Nanobody variants against a Bacillota conserved domain protein

The target was a conserved domain protein from Bacillota, possibly represented here by just one domain. The site lay on its helices, where leucine, isoleucine and alanine side chains sat among polar residues.

Target sequence: MPDIPFFDAAGFFAGKIHEVEQQLIAKKAEREILLANRTSLEQALATLALLAPEHQKAIQQEVASLKEVLHSTERALTSLESEIDMLTSKLAALQAAREMLHVEGSS

Starting nanobody (VHH): QVQLVETGGGLVQPGGSLRLSCTASGIIFQLYAMYWVRQAPGKGLEWLSGISAFGGRTSYARSVKGRFTISRDNAKNTLYLQMNSLQPDDTAVYFCVKGKQPIDFSGDFDYWGQGTQVTVSS

A model of the two together, with the target as the first chain:
Amino acid sequence: MPDIPFFDAAGFFAGKIHEVEQQLIAKKAEREILLANRTSLEQALATLALLAPEHQKAIQQEVASLKEVLHSTERALTSLESEIDMLTSKLAALQAAREMLHVEGSS
Amino acid sequence: QVQLVETGGGLVQPGGSLRLSCTASGIIFQLYAMYWVRQAPGKGLEWLSGISAFGGRTSYARSVKGRFTISRDNAKNTLYLQMNSLQPDDTAVYFCVKGKQPIDFSGDFDYWGQGTQVTVSS
Repeated sequence: MPDIPFFDAAGFFAGKIHEVEQQLIAKKAEREILLANRTSLEQALATLALLAPEHQKAIQQEVASLKEVLHSTERALTSLESEIDMLTSKLAALQAAREMLHVEGSS
Repeated sequence: QVQLVETGGGLVQPGGSLRLSCTASGIIFQLYAMYWVRQAPGKGLEWLSGISAFGGRTSYARSVKGRFTISRDNAKNTLYLQMNSLQPDDTAVYFCVKGKQPIDFSGDFDYWGQGTQVTVSS
């Protein structure tokens, strides 16, 4: 036993929980930015769709570019929601493991 | 977060030229009209020029028309103001300003840069 370092189970789980919480905060902030970008792109495309046909033709390339950015933003949101779901599940599992450790130590 | 950073100010002699730049971050730059505004010492704000989101339309205050040219490079998220034939009464802090709504070119603003000093003096 002297050559095995002390393992602080409570400190280990607290550290991992904090790490996942910080990752979640960062990912949720990123999501807010992407959601705001999607809204702005949708508003821009809706506004441009109301232009007279001759004006719409003059900006066809710009509209196509905005639609590509919108699709890219939507794909990034889908990927980010999956990451948030994974981190949320990981946090719940770490919290449950810590609670089981607390119950074991109390008994 | 939206950030607008002006550069290119400085000291110049009367009749000289300067080019101001404004780099935008935290927004999809190409969606918004952009503007230049200045404030001379002890005076109020003066609107100078605007450019539409895609750059196809520009507008100028009478005081600078013919001397100043607004332009933008959407690939570089950068707004420009080319200032020619500068005179002492052009001395001011120059601000880059973002249009509030996507595509709108009405002159309604929400975010301002920190400003860059332009001084025209012998």

All structures and binding outcomes were computer predictions, with nothing measured. Numbering runs sequentially along each chain and follows no antibody scheme. Every change was made in the binder and judged against the reference, the best design up to that round.

Round 1 combined Q30→V and L31→V in CDR1 with P102→N in CDR3, and predicted affinity fell sharply. In the starting binder, Q30 had rested on target L66, L31 on target S40, L41 and L66, and P102 on target S40 and A44. The variant could not be placed reliably, so its contacts were unknown and no single change could be blamed.

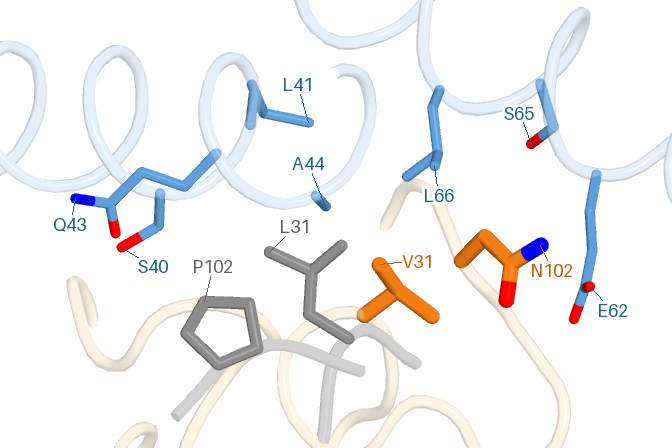
L31→V and P102→N near target S40, L41, A44 and L66, with old side chains in gray, new ones in orange and target residues in blue. In every panel, a dashed line is a polar contact in that particular model; a bond that most other predictions lack is treated as absent in the text.

Round 2 tried Y32→N, F54→R and P102→H, giving a poorer predicted binder. Binder Y32 had hydrogen-bonded to target S40, and F54 in CDR2 had lain against target L48, E62 and L66. Arginine could in principle pair with that glutamate, but would probably suit the two leucines poorly. No dependable pose emerged to test this.

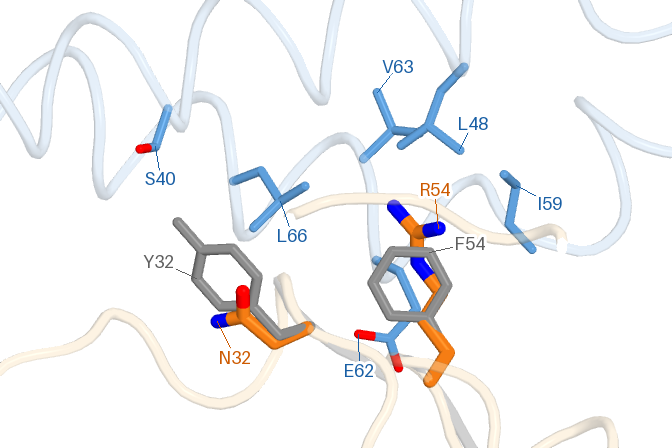
F54→R and Y32→N laid onto the reference pose, near target S40, L48, E62 and L66.

In round 3, Y32→F, F54→L and I103→L were together disfavored by the calculation. The changes removed the hydroxyl that bonded to target S40, shrank the CDR2 side chain, and reshaped the CDR3 residue that had covered target A44, T47 and L48. Although each was chemically conservative, the binding pose became uncertain.

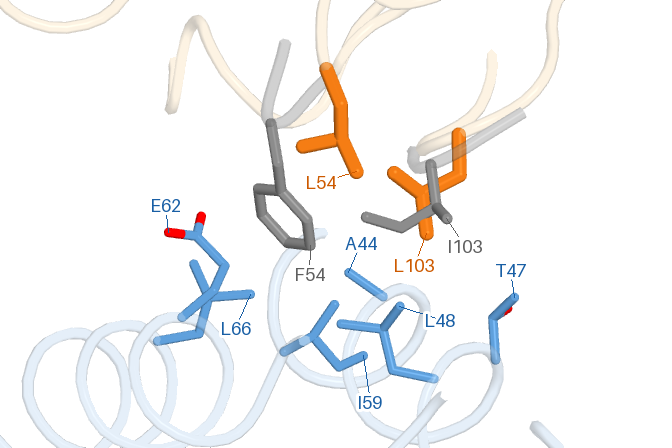
I103→L and F54→L beside target A44, T47, L48, E62 and L66.

Round 4 paired I28→T with Y32→H and was predicted to diminish binding greatly. Binder I28 in CDR1 had sat against target N37 and L41. Threonine keeps the branched shape but is smaller and more polar, which may have weakened that contact. With no reliable pose, histidine at 32 was an equally possible cause.

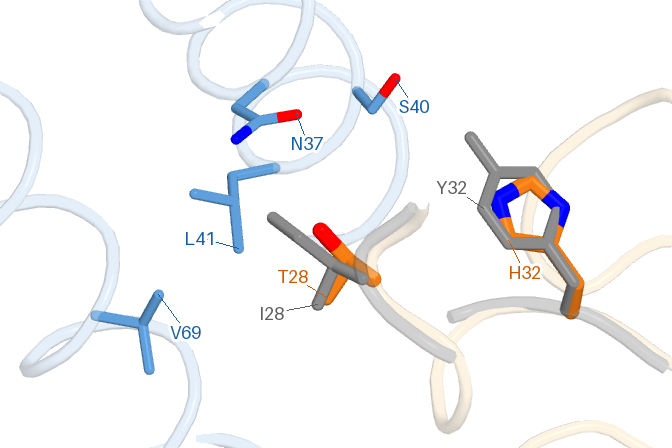
I28→T and Y32→H laid onto the reference pose, near target N37, S40 and L41.

Round 5 made I28→H alone, and predicted affinity dropped steeply. The variant found no settled position on the target. A flat, polar ring was presumably a poor substitute for the aliphatic side chain that had met target L41.

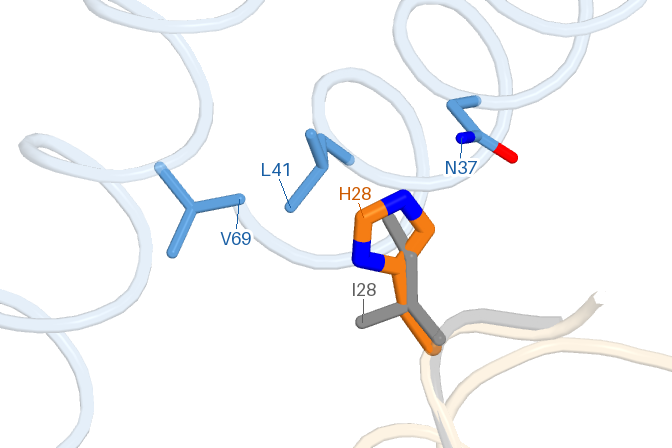
I28→H laid onto the reference pose, near target N37, L41 and V69.

The single change in round 6, F54→N, was predicted to be very harmful. No trustworthy pose remained, but a small amide seemed unlikely to cover target L48 and L66 as the phenyl ring had.

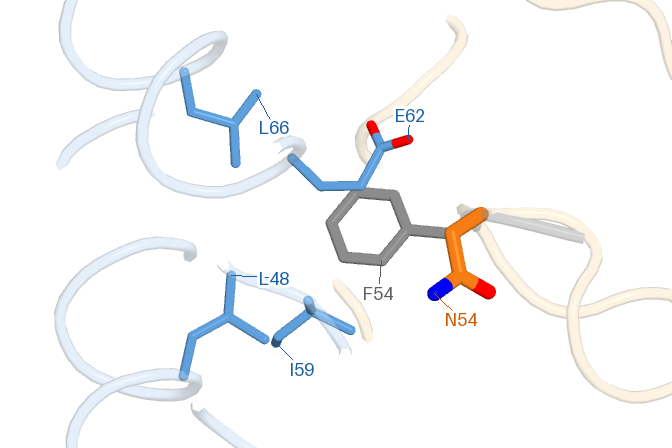
F54→N laid onto the reference pose, near target L48, E62 and L66.

Round 7 joined I28→Q to Q101→Y, producing a much poorer predicted binder. Binder Q101 in CDR3 had only grazed target Q43, and the new contacts could not be established. The result fit a need for a nonpolar residue at 28, though the tyrosine may also have contributed.

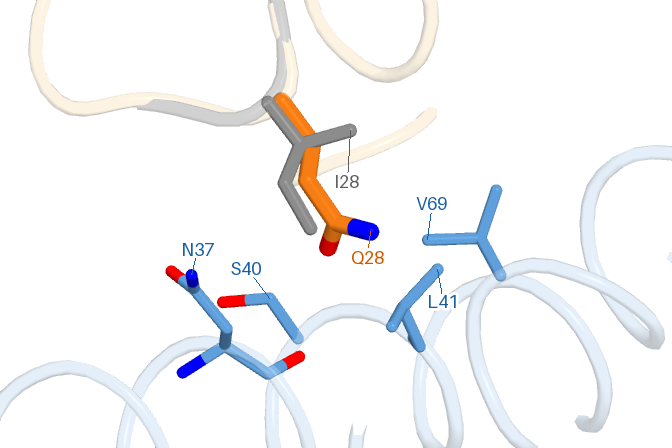
I28→Q laid onto the reference pose, near target N37, S40 and L41.

Round 8 tested P102→M, which the calculation strongly disfavored. Proline had fitted against the small target residues S40 and A44. Methionine is also hydrophobic, so the loss suggested that proline's compactness or its restraint of the loop mattered, although the variant's pose was too uncertain to tell. The starting design was still the reference.

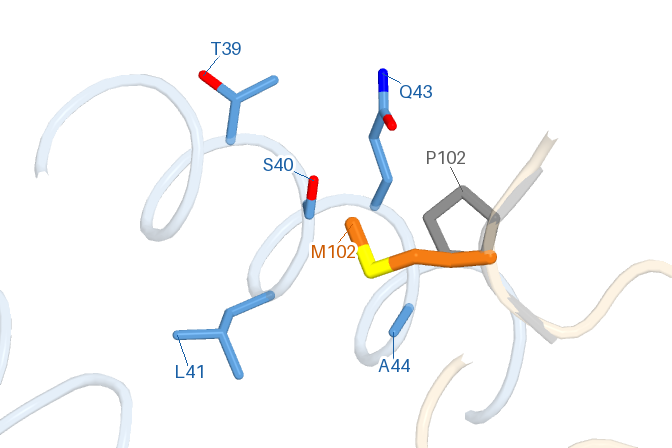
P102→M laid onto the reference pose, near target S40, Q43 and A44.

Round 9 brought G26→D, Y32→F and I103→L, and predicted affinity rose. Glycine at 26 in CDR1 had made no steady contact, whereas aspartate reached target I33. Binder F32 lost the hydrogen bond and only brushed target S40, while L103 kept the same partners as isoleucine. Elsewhere, binder L31 gained target A44, but Q30 left target L66, F54 left target L48, and P102 left target A44.

Two of these changes had also appeared in round 3, so the different outcome pointed to adding D26, keeping F54, or both. All three changes were carried into the new reference.

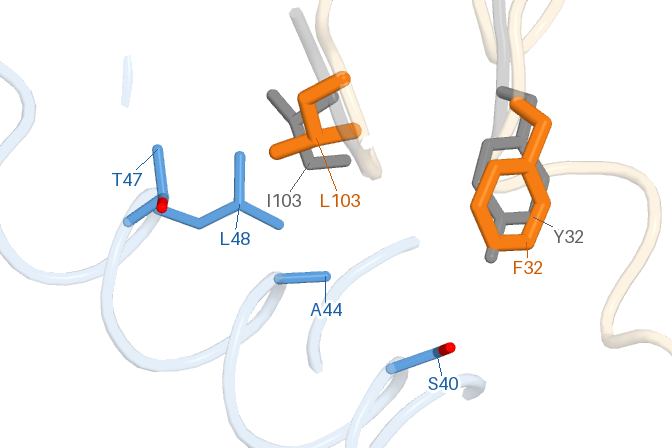
I103→L and Y32→F beside target S40, A44, T47 and L48.

In round 10, D26→F with L31→I was predicted to boost binding greatly. Binder F26 still met target I33, now with a nonpolar ring that plausibly suited it better than a carboxylate. Binder I31 held target S40, A44 and L66 but no longer lay on L41. The gain could not be divided between the two changes, and both entered the reference.

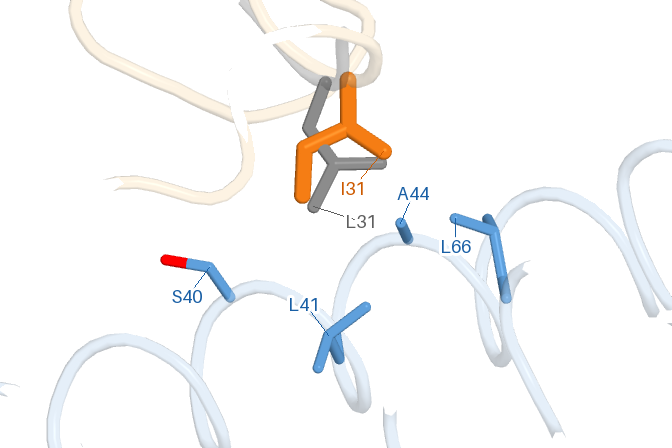
L31→I among target S40, L41, A44 and L66.

Round 11 combined I27→F with I31→L and gave a poorer predicted binder. Position 27 in CDR1 only skimmed target N37 with either side chain. Leucine at 31 recovered target L41, while binder F54 lost target E62. This was consistent with isoleucine fitting better at 31, but the change at 27 prevented a firm conclusion.

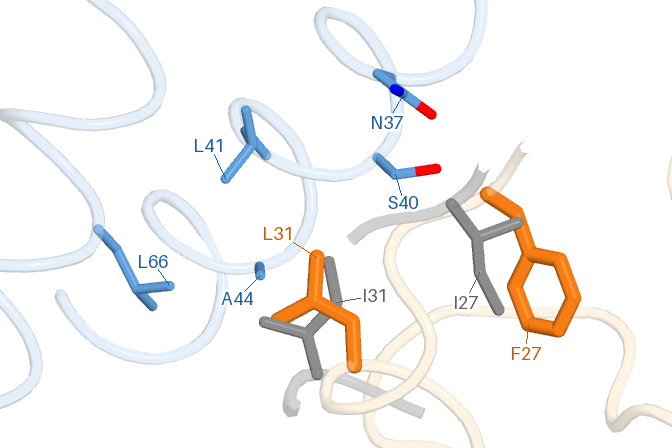
I31→L and I27→F near target N37, S40, L41, A44 and L66.

Round 12 made only I27→L, and predicted affinity fell a long way. Binder I27 had scarcely touched target N37, and the variant had no reliable pose, so the contacts did not explain the loss. Isoleucine may have helped to hold CDR1 in shape.

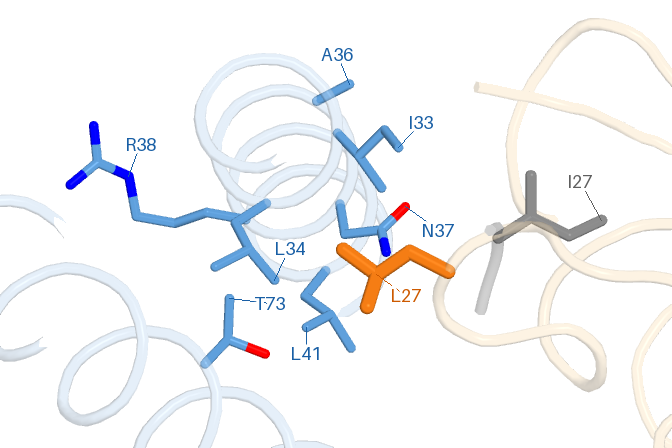
I27→L laid onto the reference pose, near target I33, N37 and L41.

Round 13 restored the starting residue with L103→I, a change predicted to be helpful. Both isomers covered target A44, T47 and L48, but with isoleucine present, binder F54 regained target L48. Branching nearer the backbone may have let the two binder residues share that leucine more easily. This also suggested that the gain in round 9 had come from position 26 or 32. The variant became the reference.

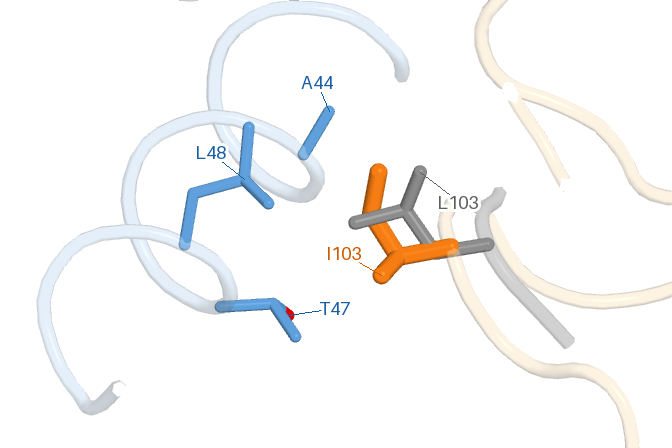
L103→I against target A44, T47 and L48.

Round 14 introduced I28→V, I31→M and F32→Y, a set heavily disfavored by the calculation. Binder residue 28 moved from target N37 and L41 to L48. Binder M31 traded target S40 for L41 while keeping A44 and L66, and Y32 hydrogen-bonded to and lay against target E62, rather than returning to S40. Such different partners suggested that CDR1 had shifted across the site, and the new hydrogen bond evidently did not compensate.

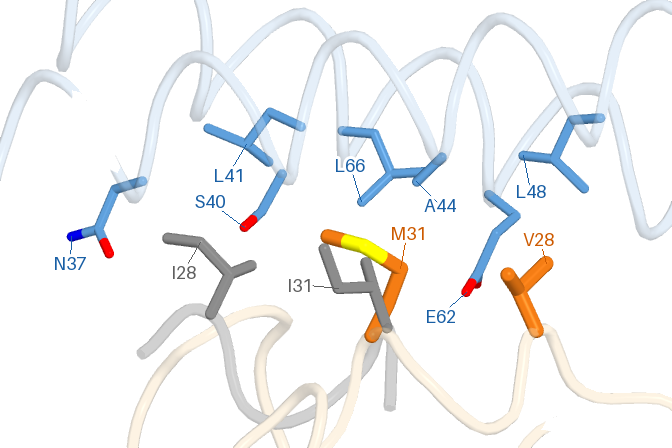
I31→M and I28→V with target N37, S40, L41, A44, L48 and L66.

Predicted affinity fell in round 15, which combined F26→G, I31→V and I103→L. Glycine barely reached target I33 and N37, valine lost target S40, and binder F54 again left target L48, although L103 kept its own contacts. Binder Q30 settled on target L66 and F32 on target S40, without making up the difference. Leucine at 103 had already been disfavored on its own, so the cost of the other two changes remained unclear.

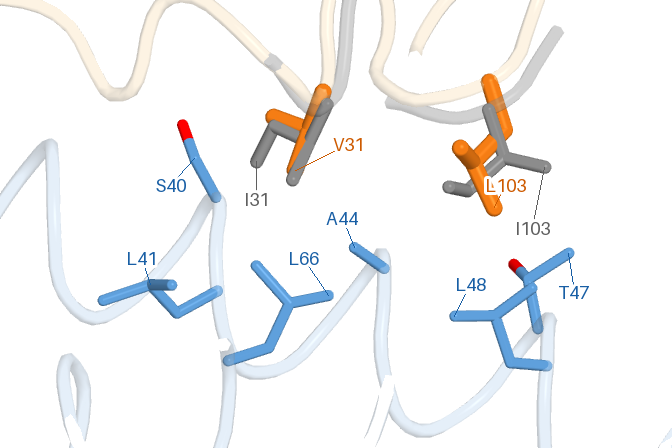
I103→L and I31→V near target S40, A44, T47, L48 and L66.

Round 16 tried F54→Y, which was predicted to diminish binding. Tyrosine kept target E62 but lost both L48 and L66. Its hydroxyl probably favored a more polar setting and drew the ring away from the leucines.

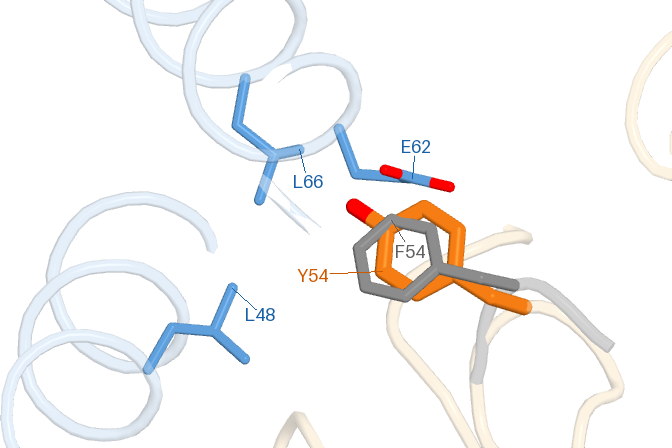
F54→Y beside target L48, E62 and L66.

The best design overall was the reference from round 13. It differed from the start by G26→F, L31→I and Y32→F, and was a far better predicted binder with a confidently modelled interface.

Final sequence: QVQLVETGGGLVQPGGSLRLSCTASFIIFQIFAMYWVRQAPGKGLEWLSGISAFGGRTSYARSVKGRFTISRDNAKNTLYLQMNSLQPDDTAVYFCVKGKQPIDFSGDFDYWGQGTQVTVSS

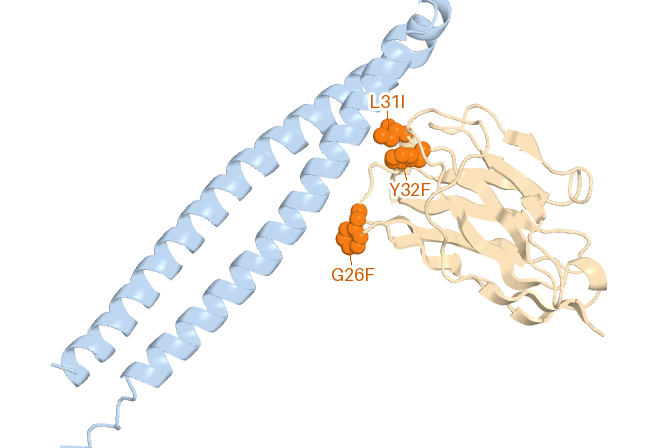
The whole final complex, with the target in pale blue, the binder in pale orange and side chains that differ from the start as orange spheres.

The predictions favored a closely fitted, nonpolar binder surface spread over all three CDRs. In CDR1, that meant F26 on target I33, I28 on target N37 and L41, and I31 on target S40, A44 and L66, although the changes at 26 and 31 were never tested alone. CDR2 did best with the plain aromatic ring of F54 across target L48, E62 and L66. CDR3 did best with compact P102 on target S40 and A44, and β-branched I103 on target A44, T47 and L48. Binder I27 was worth keeping despite its slight contact, while the hydrogen bond from position 32 appeared dispensable. The calculation argued against polar side chains at 28 or 54, against replacing the proline at 102, and against treating leucine as interchangeable with isoleucine at 27 or 103.